The target is a ribbon-helix-helix domain-containing protein from Campylobacterota. Its binding site combines an exposed strand with a largely hydrophobic helical surface bordered by charged residues.

Target sequence: MDLIISIKGVRIKAKRLDNEFYEFIKEDLAKSGVDFNRDNSVEAIFTAYLRLAAKVHDYDKEIENIINEIES

The starting minibinder, 85 residues long, paired its own strand with the target's and laid its third helix across the site, with further contacts from its first helix.

Starting sequence: MSLKEEIKKIEEEVEELVQSAIKGGKSPEEIIEEVVKFVEDIAKEKGFPNMEIEVDFKDNLTMEDVIAIIRILLQILLLFIVKNS

Predicted complex (target, then binder):
């Protein structure tokens, strides 16, 4: 599968993705406001990046809470 | 190594790569291609040996453009790592 993202007139193609990863990344980026049918702004890409960073932070916090419960 | 620590390390390596390329006098396109190669190499290490990234550049790339392109390249790689963690 090929994923195509356009940013301010630049086209980026990620080629030969397996179907599972293609569906995962396409769905996640769409939830973050990336549109695969039009040229995206720098702001849209930055906002999507912040969403990913927030998810990573929340994931690590959840693991720490579980560890603290076990150790207490 | 935690997911957050792995992602931070990758972000730091990309920053160092970009800074070195700028000091080396590389064009915006050359900087992006080095990041593409880095992303492809990490994906291969993580079990995605077939992923290939192509960039169709426009005329007169600004540094704002370069930063946005690098961010989406990083998002592709980081989402792969998140999916497989």
């Amino acid at each position: 599968m090929d994923l195509i993202i356009s940013i301010k007139g630049v086209r980026i193609k990620a080629k030969r993705l397996d179907n599972e990863f293609y569906e995962f990344i396409k769905e996640d980026l769409a939830k973050s406001g990336v549109d695969f049918n039009r040229d995206n702004s720098v702001e849209a890409i930055f906002t999507a990046y912040l969403r990913l960073a927030a998810k990573v932070h929340d994931y690590d916090k959840e693991i720490e809470n579980i560890i603290n419960e076990i150790e207490s | 190594m935690s997911l957050k620590e792995e992602i931070k390390k990758i972000e730091e390596e990309v920053e160092e790569l970009v800074q070195s390329a700028i000091k080396g006098g590389k064009s915006p396109e050359e900087i992006i291609e080095e990041v593409v190669k880095f992303v492809e190499d990490i994906a291969k290490e993580k079990g995605f040996p077939n992923m290939e990234i192509e960039v169709d550049f426009k005329d007169n790339l600004t540094m704002e453009d370069v930063i946005a392109i690098i961010r989406i390249l990083l998002q592709i790689l980081l989402l792969f790592i998140v999916k497989n963690s």

Every structure here, and every gain, loss or tie, was computed rather than measured. Each mutant was built on and compared with the reference, meaning the best binder up to that point.

Once L79Q was made in the third helix, the binder was predicted to bind about as before. Leucine had rested against target Phe24, Ile25, Asp28, Leu29 and Leu52. Glutamine touched target Phe21 and Ile25 and hydrogen-bonded to Asp28, perhaps offsetting the lost packing. The starting design remained the reference.

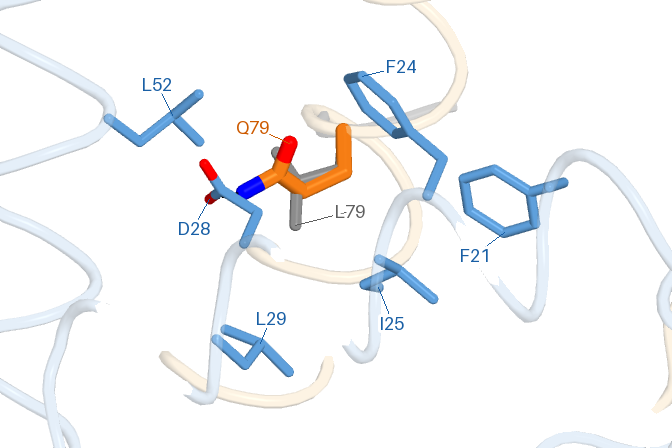
L79Q is shown with the old side chain gray, the new one orange, and target residues, including Phe24 and Asp28, blue. Each close-up shows one of several predicted models, with close polar atoms joined by dashes; a bond that most other predictions lack is treated as absent in the text.

After L73F, the modelled binder held the target more loosely than the reference did. This third-helix position went from grazing target Ile12 to packing against it, but contacts elsewhere with target Ala14 and Leu29 disappeared. The larger ring may have disturbed its neighbours, and it was dropped.

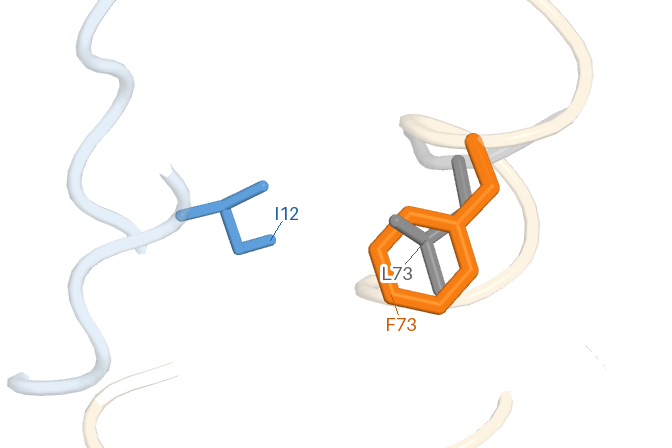
L73F is shown beside target Ile12.

Introducing L74F, one position along, brought a large decline in predicted binding. Both side chains lay against target Tyr49, yet binder Ile76 lost target Ile25 and binder Leu78 lost Tyr49. Extra bulk probably unsettled the helix, and leucine stayed.

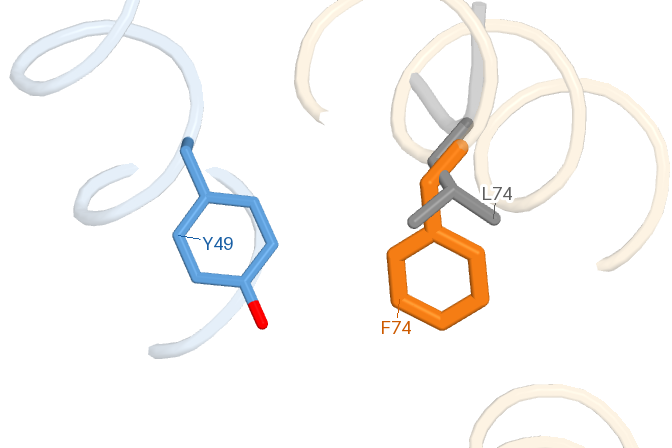
L74F is shown beside target Tyr49.

The binder with E64P was comparable to the reference in predicted binding, and was not kept. Proline, early in the third helix, gave up a salt bridge to target Lys8 and most contact with target Val42. Binder Ala68 meanwhile reached target Ile45, possibly compensating.

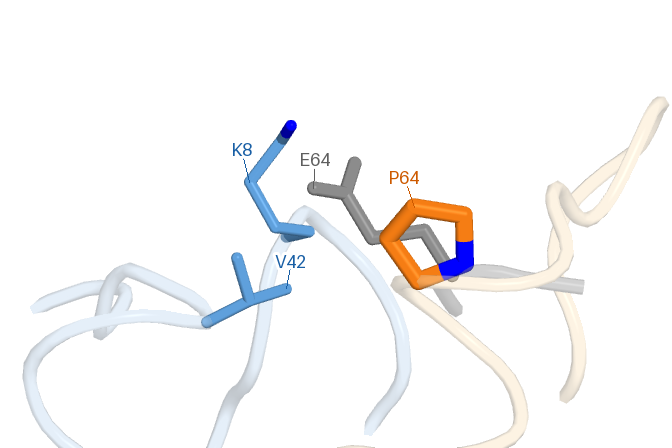
E64P is shown with target Lys8 and Val42.

With K83A in place, the binder was expected to bind more loosely. At the far end of the third helix, lysine had touched target Phe24 and formed a salt bridge with Glu20. Alanine touched target Phe21 and Phe24 but could not pair with a charge, the likely cost. Lysine was retained.

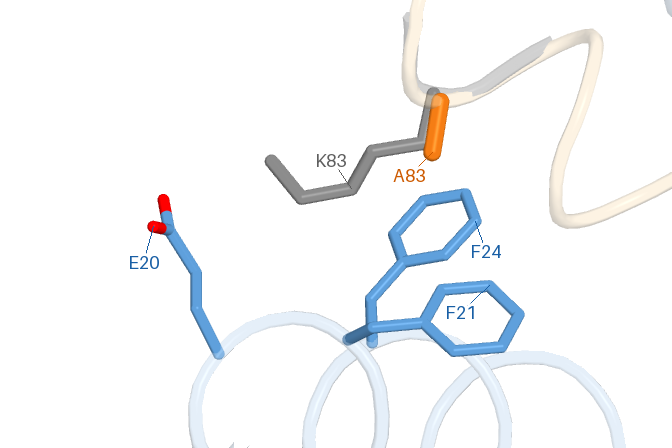
K83A is shown with target Glu20, Phe21 and Phe24.

After V82Y, the binder was predicted to hold on more tightly. Valine, late in the third helix, had scarcely reached target Leu52 and Val56, whereas tyrosine settled against target Phe24, Lys55 and Val56. Binder Leu3 also gained a backbone hydrogen bond to target Asp60, and binder Ser85 met target Tyr59. The ring apparently filled space that valine left open. This mutant became the reference.

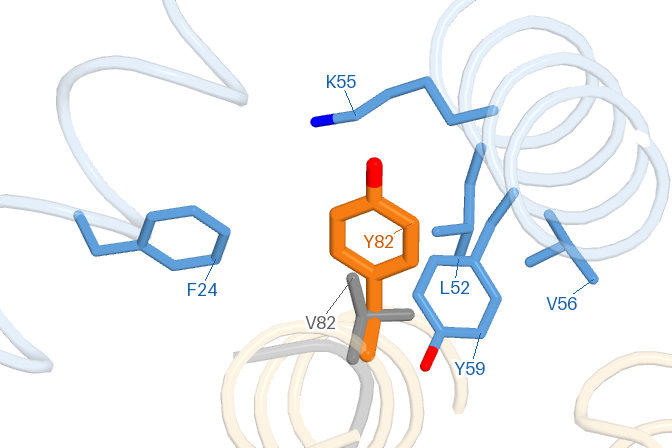
V82Y is shown with target Phe24, Leu52, Lys55, Val56 and Tyr59.

Introducing F48W into the loop before the binder's strand lowered predicted binding. Tryptophan touched the same target residues as phenylalanine, Leu17 and Phe21, while binder Tyr82 lost target Val56. The bigger ring found no new partner and was discarded.

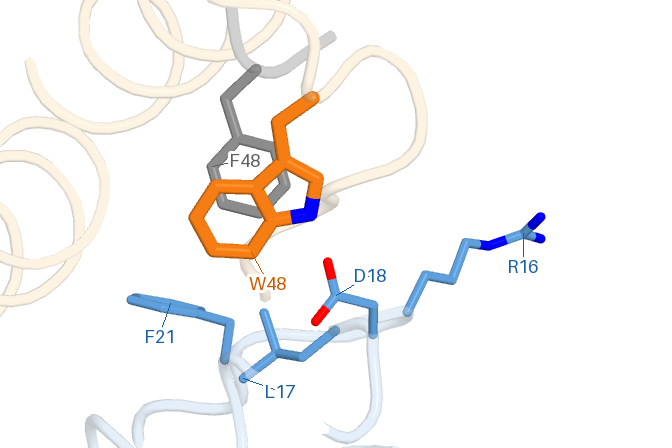
F48W is shown near target Leu17 and Phe21.

The binder with Q75R was computed to be far weaker than the reference. Midway along the third helix, glutamine had contacted target Ala48 and Tyr49, hydrogen-bonding to the latter's backbone. Arginine formed a salt bridge with target Asp28 but approached the positive target Arg51, and binder Leu3 lost its hold on the target. Repulsion and the difficulty of burying a charge may have outweighed the new bridge. The edit was rejected.

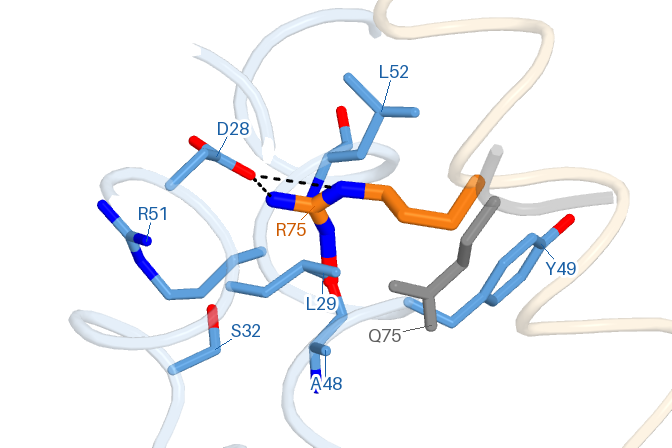
Q75R is shown among target Asp28, Ala48, Tyr49, Arg51 and Leu52.

Once S2H was made, predicted binding stayed about level. Near the binder's amino terminus, histidine leaned on target Asp60, which serine had only brushed. Such a peripheral contact seemed to add little, and the reference stood.

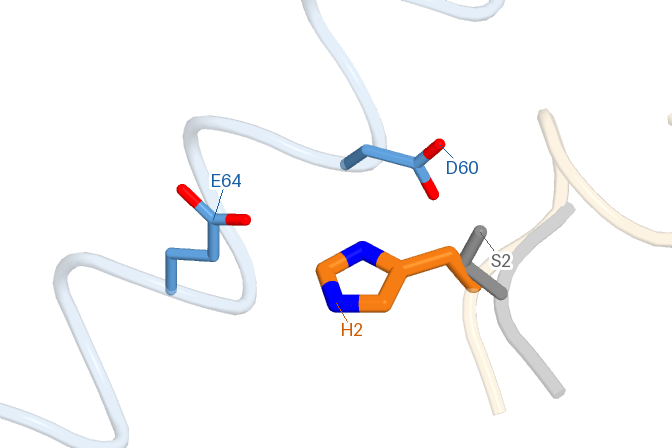
S2H is shown with target Asp60 and Glu64.

After L78Y, the modelled grip was much looser. Tyrosine kept this third-helix position's contacts with target Tyr49 and Leu52, but binder Ile76, Tyr82 and Lys83 lost target Ile25, Val56 and Phe21, respectively. As at binder position 74, a ring in an already packed spot probably displaced the helix. Leucine stayed.

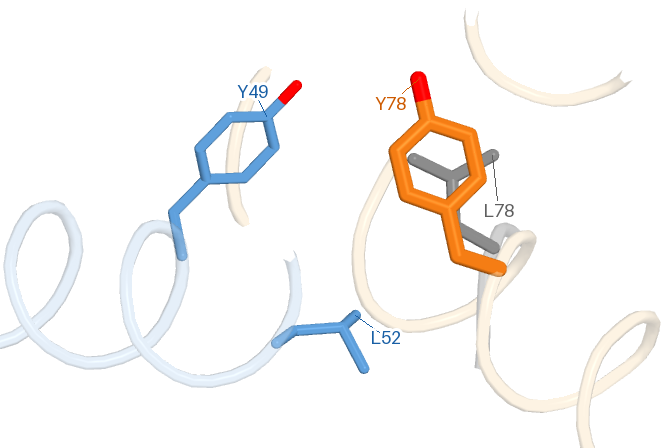
L78Y is shown with target Tyr49 and Leu52.

Introducing K4E in the first helix gave no real shift in predicted binding. Glutamate preserved the backbone hydrogen bond to target Asp60, touched target Val56 and hydrogen-bonded to target His57. Its negative charge near Asp60 may have cancelled those gains, and it was not carried forward.

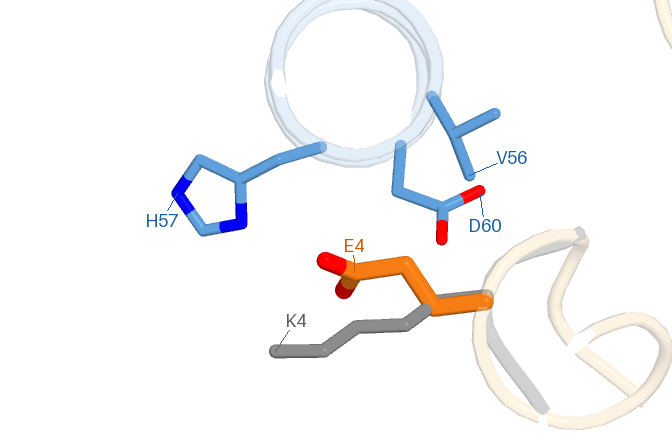
K4E is shown with target Val56, His57 and Asp60.

The binder with S2N roughly matched the reference in predicted affinity. Like histidine earlier, asparagine made fuller contact with target Asp60 than serine did, without evident benefit, so serine remained.

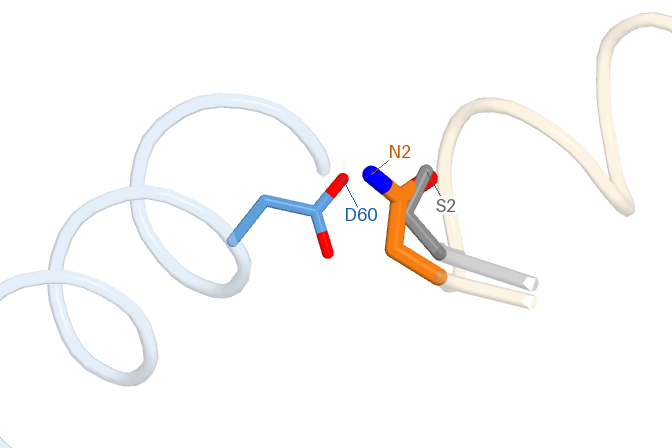
S2N is shown beside target Asp60.

Once L79W was made, the binder was predicted to bind far more loosely. Tryptophan reached target Phe21 and Lys55 but lost Leu29, and binder Tyr82 parted from target Val56. Since glutamine had been tolerated here, excess size was the likeliest problem. Leucine was kept.

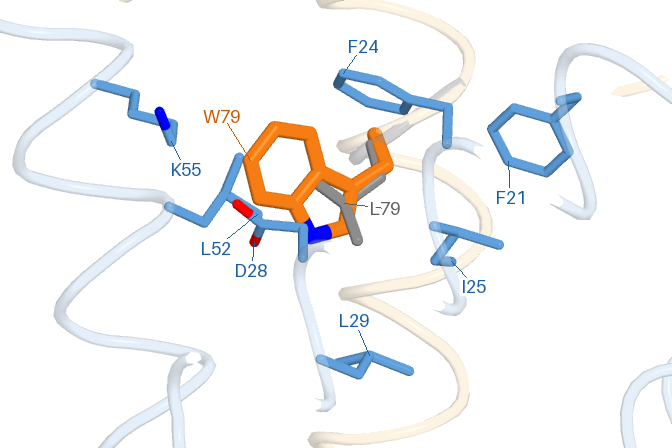
L79W is shown among target Phe21, Phe24, Ile25, Leu29 and Lys55.

After Q75L, the modelled binder held the target more tightly. Leucine kept glutamine's packing against target Ala48 and Tyr49, made a backbone hydrogen bond with Tyr49, and added target Leu29. Elsewhere binder Tyr82 gained target Leu52, although binder Asp65 lost its salt bridge to target Lys8. Together with the arginine result, this suggested a pocket suited to a nonpolar side chain. This mutant, carrying V82Y too, became the reference.

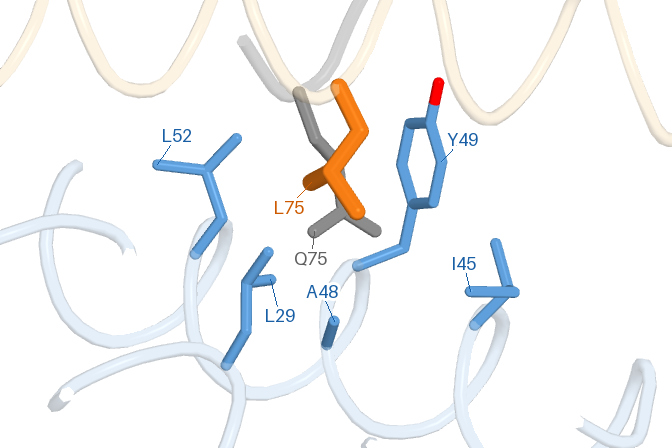
Q75L is shown among target Leu29, Ile45, Ala48, Tyr49 and Leu52.

Introducing D56I into the binder's strand left predicted binding about the same. A salt bridge to target Arg11 gave way to packing against that residue, while the hydrogen bond between their backbones persisted. The trade appeared even, and aspartate stayed.

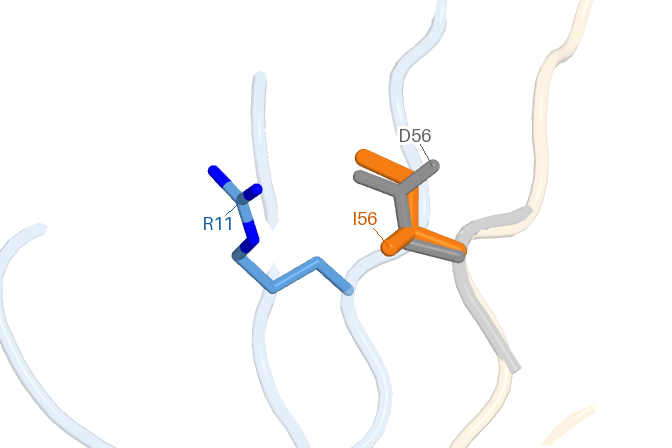
D56I is shown beside target Arg11.

The binder with E52K was also computed to be on a par with the reference, which was retained. Either residue paired with target Lys15 backbone to backbone, which may explain why this strand position tolerated a charge reversal.

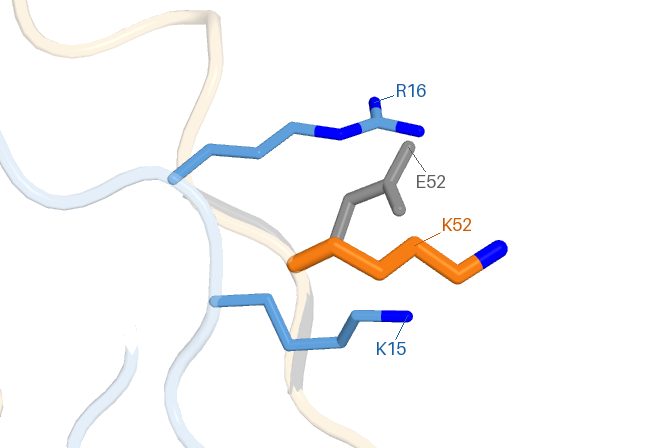
E52K is shown with target Lys15 and Arg16.

With K58P in the loop after the strand, the binder was expected to bind more loosely. Proline still touched target Val10 but lost lysine's packing against target Lys8 and the hydrogen bond to its backbone. Binder Asp65 and Ala68 also let go of Lys8. Proline's rigidity and inability to donate a hydrogen bond were plausible causes, and it was dropped.

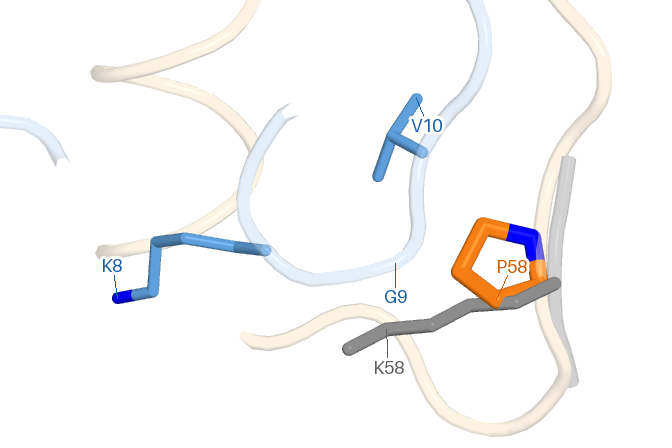
K58P is shown with target Lys8, Gly9 and Val10.

After K4S, the binder was predicted to hold on about as tightly as the reference. Serine kept the backbone hydrogen bond to target Asp60 and added one from its side chain. Competition from water may have limited its value, and the edit was not kept.

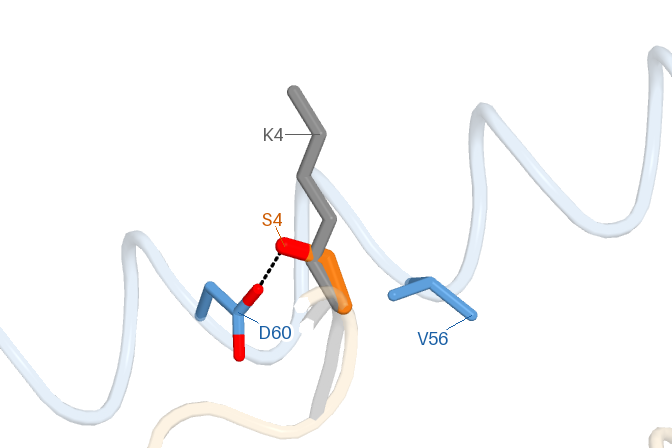
K4S is shown with target Val56 and Asp60.

The best design overall was Q75L/V82Y, predicted to bind far better than the start, with a confidently modelled interface.

Final sequence: MSLKEEIKKIEEEVEELVQSAIKGGKSPEEIIEEVVKFVEDIAKEKGFPNMEIEVDFKDNLTMEDVIAIIRILLLILLLFIYKNS

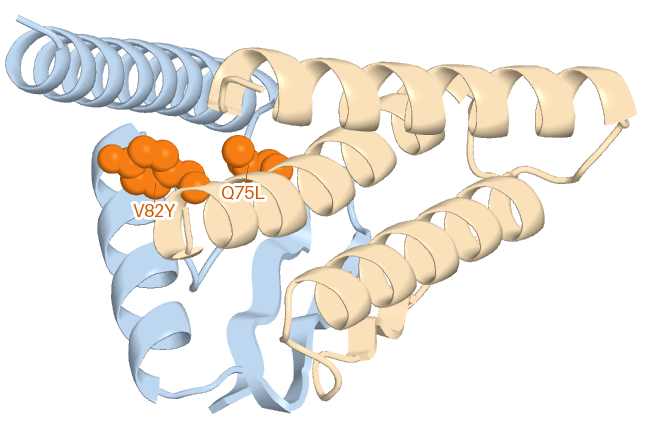
The whole final complex is shown with the target pale blue, the binder pale orange, and the Q75L/V82Y side chains as orange spheres.

Against this target, the predictions favored a closely fitted, largely hydrophobic third helix. They preferred leucine at binder position 75, facing target Leu29, Ala48 and Tyr49, and tyrosine at 82, reaching target Phe24, Leu52 and Lys55. At the edges, they favored keeping binder Lys83 paired with target Glu20 and binder Lys58 bonded to the backbone of target Lys8. Binder strand positions 52, 54 and 56 supplied backbone pairing, and the side-chain swaps tried at 52 and 56 mattered little, as did those at 2, 4 and 64.

The changes to avoid in the binder, by these predictions, were aromatic replacements for the leucines at 73, 74, 78 and 79, tryptophan at 48, arginine at 75, proline at 58 and alanine at 83. A new ring helped only at 82, where there seemed to be room for it.